The target is a HypC/HybG/HupF family hydrogenase formation chaperone from Geodermatophilaceae bacterium.

Target sequence: MCLTVPGQILGLAPDSLGQVALVDVIGVSRRVNVGTLDDEQQVGPGDWILIHMGCALAKIDETEATRLLGSLTPGSHPGSSADPR

Starting nanobody, numbered sequentially along its chain: QVQLQESGGGLVQAGGSLRLSCVASGRLSSSTTTVWFRQAPGKERKFVAAIQNGKPYYAESVKGRFTISRDNAKNTVHLQMNSLKPEDTAVYYCHSFDFDTYAEYWGKGTQVTVSS

Structure prediction before any mutation:
């Protein structure tokens, strides 16, 4: 299933020239290609992005991220309450 | 093998302060990102603050009240929490990701309780 989902950046891979980020996606850490964003959309830890097929589509704010996650909550995903691991 | 250990949690009155520490048992590379999360009972885990390459980052809800810092000599990341509110009550978790080894580490958490 190809979904467009919000994720929150935890850090940028230093050897990727800012092109790869570690992102928290509904409680799961994933590496995401953020080199697809426009140069003016610099991102860092704590920023939210919209992800499709492993690539960032856009930088979004926390209000928009919360709205989108709310629309997914009714049984679409296991949720973001995973234990730290 | 690296292990993370949080400390500094406890019970504090609203308006008070606590200082959390996250100590790594082994060397982490300079590329390491360390993130504090918090999770209140029955709620989703939330980003609080991160430090990468000496630069701090904060969730909007804690800006101006919390300060993250790293002491490389002691392999320790601190979270100074001032002006605490009951809404800050949660278990605080330390998370590190080392981009040189692609290793991911978590602590077991430390409880912070802020009473009215």
């Amino acid at each position: 299933m190809c979904l467009t989902v919000p994720g929150q950046i935890l850090g940028l891979a230093p050897d990727s020239l800012g092109q790869v980020a570690l992102v928290d996606v509904i409680g799961v850490s994933r590496r995401v290609n953020v080199g697809t964003l426009d140069d003016e959309q610099q991102v860092g830890p704590g920023d939210w992005i919209l992800i499709h097929m492993g690539c960032a589509l856009a930088k979004i704010d926390e209000t928009e991220a919360t709205r989108l996650l709310g629309s997914l909550t009714p049984g679409s995903h296991p949720g973001s309450s995973a234990d730290p691991r | 093998q690296v292990q993370l250990q949080e400390s500094g949690g406890g019970l504090v009155q609203a308006g008070g302060s606590l200082r959390l520490s996250c100590v790594a048992s082994g060397r982490l590379s300079s590329s390491t990102t360390t993130v504090w999360f918090r999770q209140a009972p029955g709620k989703e885990r939330k980003f609080v603050a991160a430090i990468q390459n000496g630069k701090p980052y904060y969730a909007e809800s804690v800006k101006g009240r919390f300060t993250i810092s790293r002491d490389n000599a002691k392999n320790t990341v601190h979270l100074q929490m001032n002006s605490l509110k009951p809404e800050d009550t949660a278990v605080y978790y330390c998370h590190s990701f080392d981009f040189d080894t692609y290793a991911e580490y978590w602590g077991k958490g430390t409880q912070v309780t802020v009473s009215s």

All structures and effects here come from comparing computed models, and none is measured.

## Step 1: F97W

The binder's F97, in CDR3, rests against target L22. Carrying F97W, the binder is predicted to form a weaker interaction than the starting design, which remains the incumbent. Tryptophan keeps L22 and reaches target G11, but the binder settles differently, suggesting that the larger ring fits awkwardly.

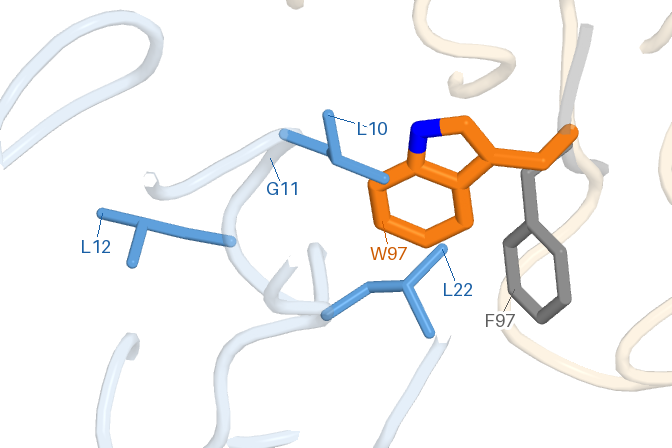
F97W beside target L10, G11, L12 and L22, with the old side chain gray, the new one orange and target residues blue. These views use one predicted model apiece and draw its polar contacts as dashes; the text follows the consensus of the predictions, so the two can differ.

## Step 2: E104R

E104, in the binder's CDR3, hydrogen-bonds to target S29. By the model's reckoning, the E104R variant is a weaker binder than the incumbent. Arginine keeps that bond despite reversing the charge, and the binder moves on the target. The contacts do not explain the loss.

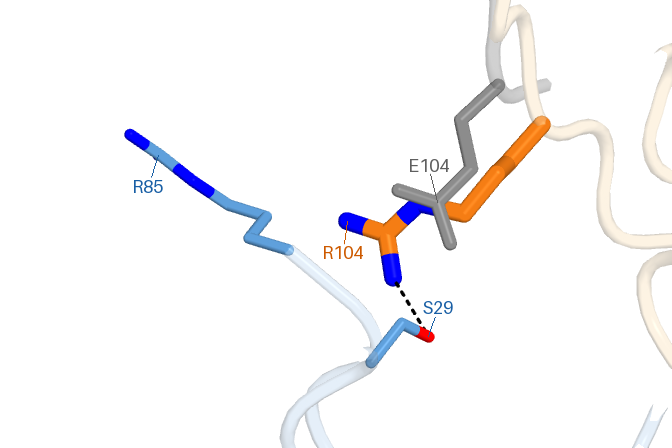
E104R with target S29 and R85.

## Step 3: Q52M/Y57H

In the binder's CDR2, Q52 touches target G11 and hydrogen-bonds to the L12 backbone, while Y57 lies against target P45. Given Q52M/Y57H, the variant is expected to fall far short of the incumbent in binding. The model cannot place it reliably. Methionine lacks glutamine's amide and histidine offers a smaller, more polar ring, so either could be responsible.

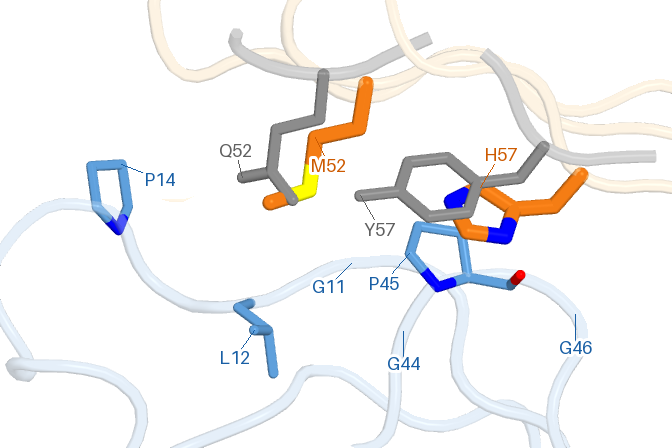
Q52M/Y57H with target G11, L12, P14 and P45.

## Step 4: F97Y

Binder F97 meets target L22 through its plain aromatic ring. The calculations indicate that F97Y favors complex formation, and the variant becomes the incumbent. Tyrosine retains L22 and adds a hydrogen bond to target R31, while binder T33 gains one to the target's L10 backbone. The hydroxyl probably helps by supplying a polar partner without changing the ring's size.

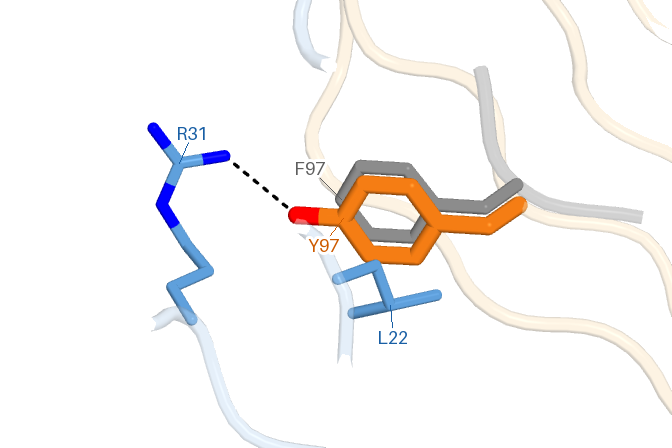
F97Y with target L22 and R31.

## Step 5: H95F

The binder's H95, in CDR3, only grazes target L10, L22 and S29. If H95F is engineered in, the target is predicted to find the binder a tighter partner, so the substitution is carried forward. Phenylalanine sits against both leucines, and binder T33 also closes on L10. A nonpolar ring likely suits this greasy patch better than histidine does.

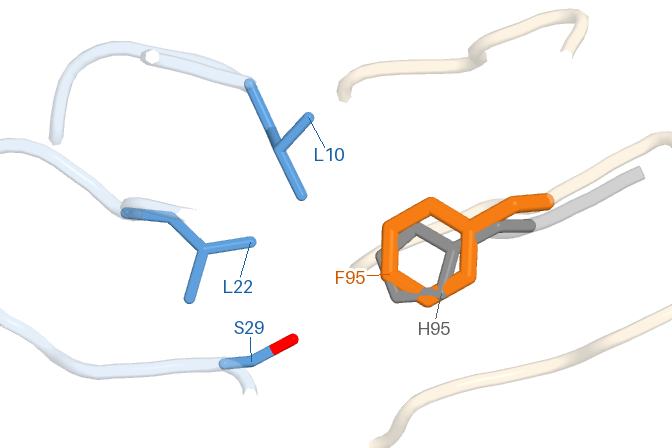
H95F with target L10, L22 and S29.

## Step 6: F99Y

F99, in the binder's CDR3, covers target G11, L12, A13, P14 and L22. Carrying F99Y, the binder forms a weaker modelled interaction than the incumbent. Tyrosine loses G11, and despite gains elsewhere, target L10 loses its backbone bond to binder T33 and its contact with binder F95. The hydroxyl finds no hydrogen-bond partner and may be poorly tolerated on this largely nonpolar surface.

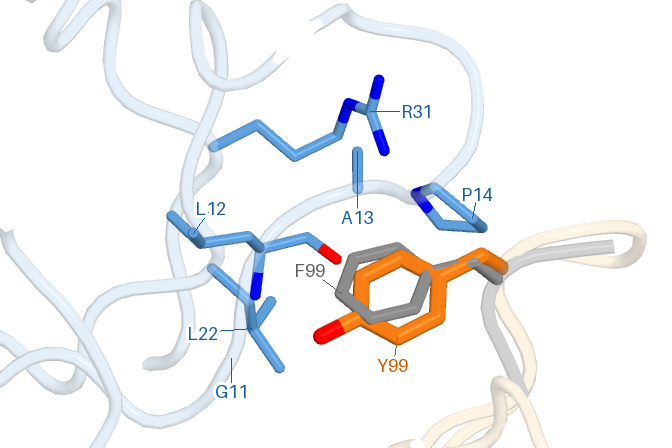
F99Y with target G11 to P14, L22 and R31.

## Step 7: F99W

This step enlarges binder F99, the ring spanning target G11 to P14 and L22. By the model's reckoning, the F99W variant is about as good a binder as the incumbent, which stays. Tryptophan keeps those contacts and adds target A21, while binder Y97 and Y102 engage target R31. However, binder T33 leaves target L10 and binder S31 leaves target P14, so gains and losses may cancel.

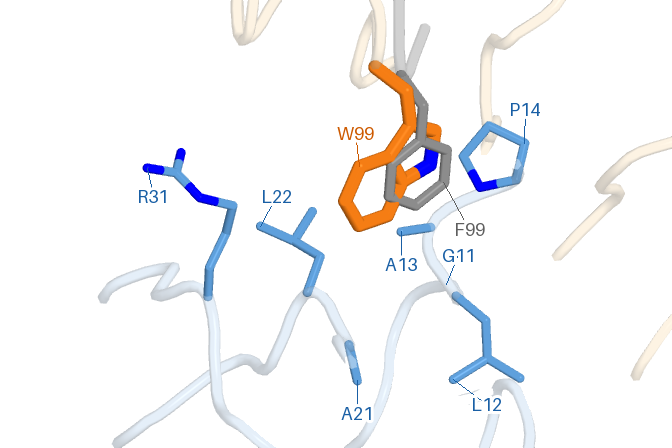
F99W with target G11 to P14, A21, L22 and R31.

## Step 8: A50N

The binder's A50, in CDR2, lies just within reach of target L10 and P45. Given A50N, the variant is expected to fall short of the incumbent in binding. Asparagine contacts P45 and hydrogen-bonds to the L10 backbone, but binder T33 loses its own bond and packing there. The new bond may merely replace an existing one while disturbing the fit nearby.

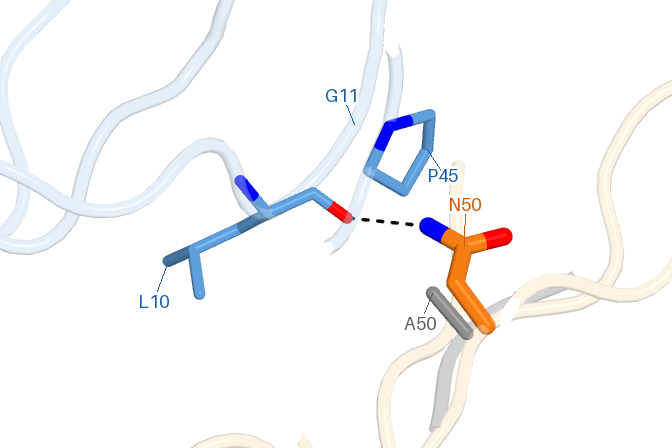
A50N with target L10, G11 and P45, the old binder laid onto the new pose.

## Step 9: Y57N/F99I

Binder Y57 leans on target P45, and binder F99 covers target G11 to P14 and L22. The calculations indicate that Y57N/F99I strongly disfavors complex formation. No dependable arrangement of the complex emerges. Removing aromatic cover from separate patches is a plausible cause, though the pairing hides each substitution's share.

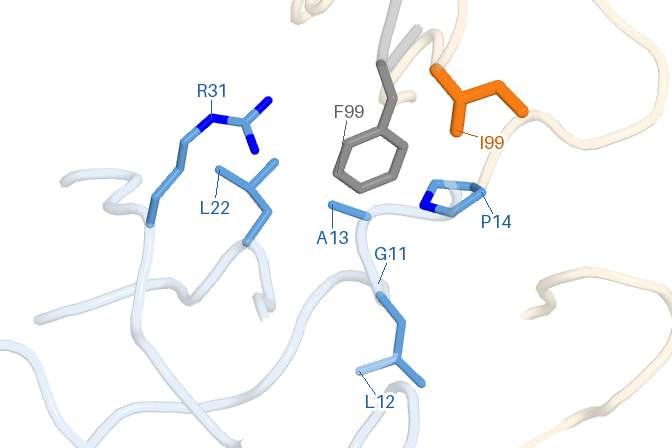
F99I with target G11 to P14, L22 and R31.

## Step 10: A50G/F99A

Binder A50 skims target L10 and P45, whereas F99 lies broadly across the target's G11 to P14 stretch and L22. With A50G/F99A engineered in, the target is predicted to find the binder a far looser partner. Glycine makes no lasting contact, alanine reaches only target A13, and binder T33 and V35 come away from L10. Lost nonpolar packing is the likely cause, but the substitutions are not separated.

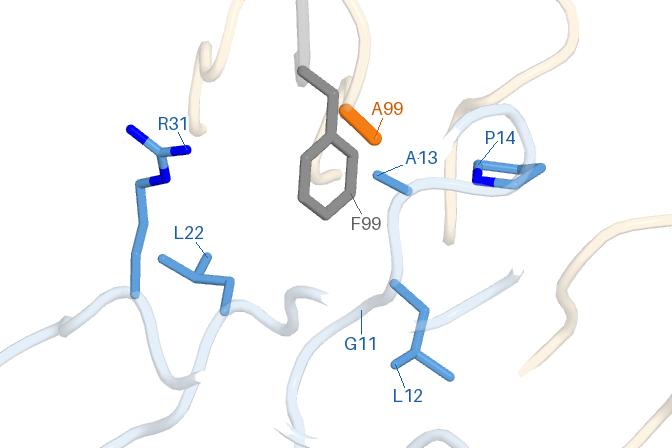
F99A with target G11 to P14, L22 and R31.

## Step 11: F95L

The binder's F95 sits against target L10 and L22. Carrying F95L, the binder is predicted to interact more weakly than the incumbent. Leucine holds no consistent contact with the target, and binder T33 loses its packing against L10. Hydrophobicity alone seems insufficient here, and the site probably needs phenylalanine's reach as well.

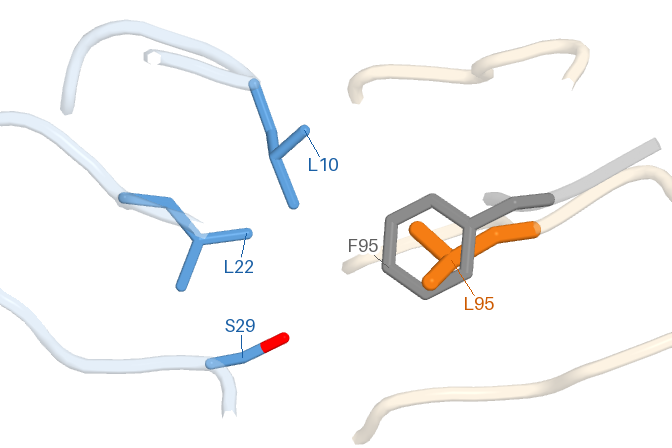
F95L with target L10, L22 and S29.

## Step 12: F99M

Methionine replaces binder F99, the ring over target G11 to P14 and L22. By the model's reckoning, the F99M variant is a far weaker binder than the incumbent. Its placement is too uncertain to read contacts from. Since this substitution comes alone, it suggests that a flexible nonpolar chain cannot stand in for a broad, rigid ring.

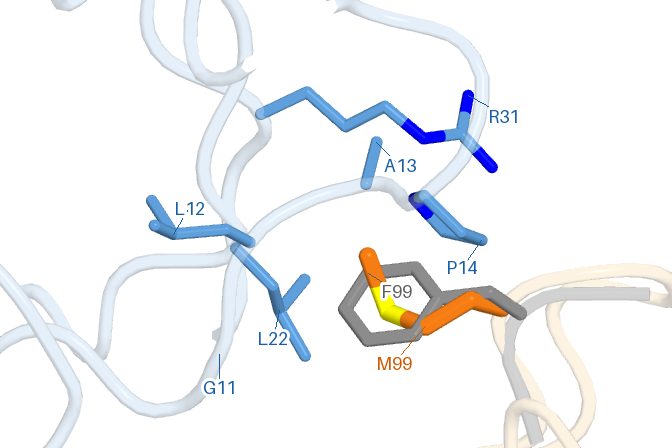
F99M with target G11 to P14, L22 and R31.

## Step 13: Y57L

Y57, in the binder's CDR2, rests on target P45. Given Y57L, the variant is expected to bind less well than the incumbent. Leucine touches target L10, P45 and G46, but the binder repositions, with its F37 leaving L10 and its T33 losing the backbone bond there. Tyrosine against proline, a commonly favorable pairing, may help hold the original orientation.

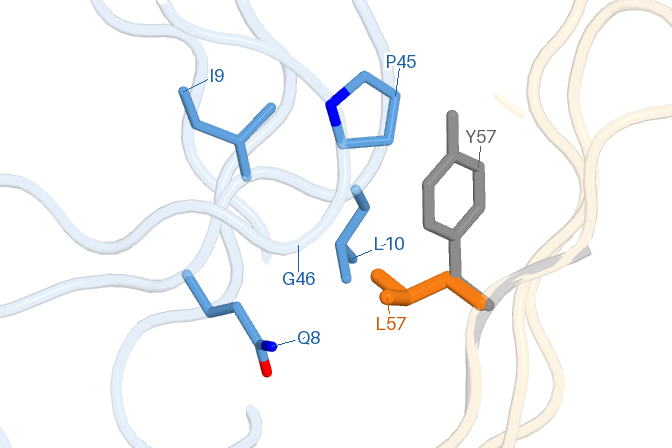
Y57L with target Q8, L10, P45 and G46, the old binder laid onto the new pose.

## Step 14: T33F/F99W

In the binder's CDR1, T33 touches target L10 and G11 and hydrogen-bonds to the L10 backbone. Binder F99 covers target G11 to P14 and L22. The calculations indicate that T33F/F99W favors complex formation, and this variant becomes the incumbent.

F33 gives up the hydrogen bond but spans target L10, G11 and L22, while binder F95 loses L10. W99 leaves G11, bonds to the target's L12 backbone and extends to L17, V20, A21 and R31. Because F99W alone was neutral, T33F appears to make the difference, either by itself or by helping tryptophan seat more fully.

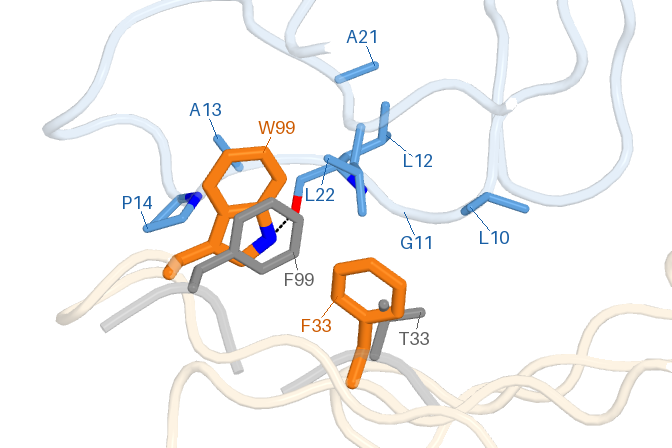
T33F/F99W with target L10 to P14, A21 and L22.

## Step 15: Y97E/Y102K

In the binder's CDR3, Y97 touches target L22 and hydrogen-bonds to target R31, against which Y102 also rests. If Y97E/Y102K is engineered in, the target is predicted to find the binder a much looser partner. E97 keeps L22 and forms a salt bridge with R31, but K102 puts a positive charge beside that arginine. Binder W99 also loses target L17 and its L12 backbone bond. Repulsion and lost aromatic surface could both contribute.

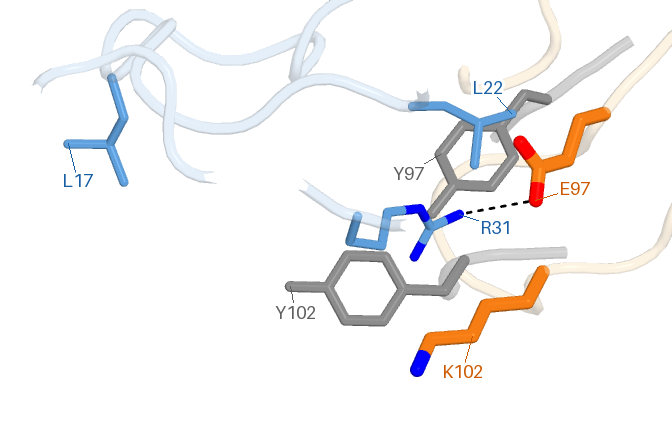
Y97E/Y102K with target L17, L22 and R31.

## Step 16: Y97E

Here only binder Y97 changes, at its site against target L22 and R31. Carrying Y97E, the binder forms a far weaker predicted interaction than the incumbent. The salt bridge again forms and L22 contact persists, yet binder W99 again loses target L17. Glutamate therefore suffices for a large loss without K102. Burying a charge beside leucine and giving up the ring probably cost more than the salt bridge returns.

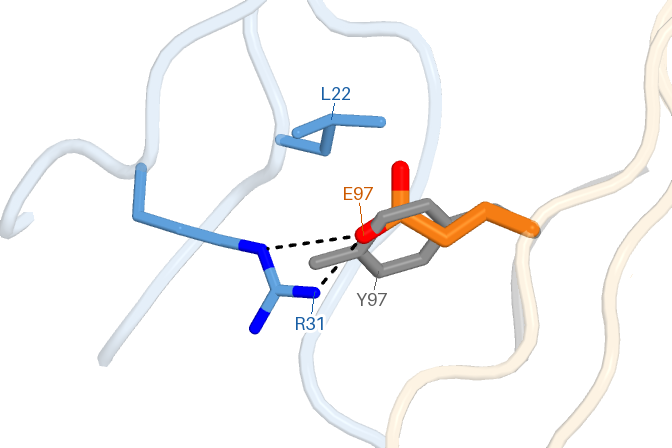
Y97E with target L22 and R31.

## What the target wants

The best design carries T33F/H95F/F97Y/F99W. Its interface is modelled with confidence, and it is predicted to bind far better than the start.

Final sequence: QVQLQESGGGLVQAGGSLRLSCVASGRLSSSTFTVWFRQAPGKERKFVAAIQNGKPYYAESVKGRFTISRDNAKNTVHLQMNSLKPEDTAVYYCFSYDWDTYAEYWGKGTQVTVSS

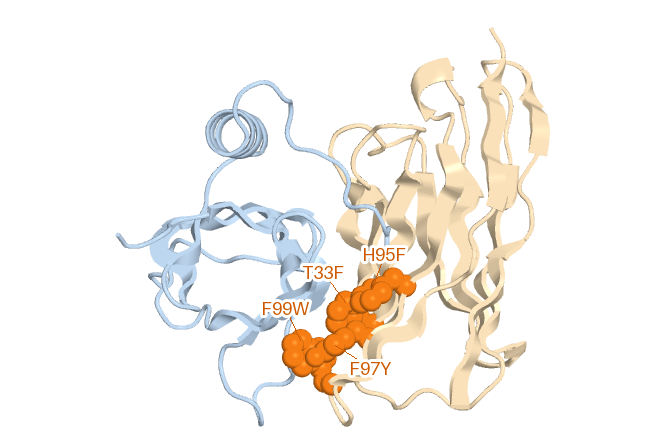
The whole final complex, target pale blue and binder pale orange, with side chains that differ from the start as orange spheres.

The predictions favor aromatic cover of the nonpolar surface around target L10, L22 and G11 to P14. Binder position 99 needs a broad ring, phenylalanine or tryptophan, with the best result from W99 alongside F33. Position 95 prefers phenylalanine to histidine or leucine. Position 97 prefers tyrosine, which can touch target L22 and hydrogen-bond to R31.

Around this core, the models support keeping binder A50 small, Y57 against target P45 and E104 at target S29. Binder Q52, bonded to the target's L12 backbone, and Y102, against target R31, are changed only in pairs, so their importance is less certain. Binder V35 and F37 against target L10, F47 against target Q8, P45 and G46, and the salt bridge from binder R45 to target D24 appear in both starting and final designs but are untested.

The predictions argue against tyrosine or methionine at binder position 99, glutamate or tryptophan at 97, and arginine at 104. A new hydrogen bond or salt bridge is no guarantee of a predicted gain, particularly when neighboring contacts are lost to make it.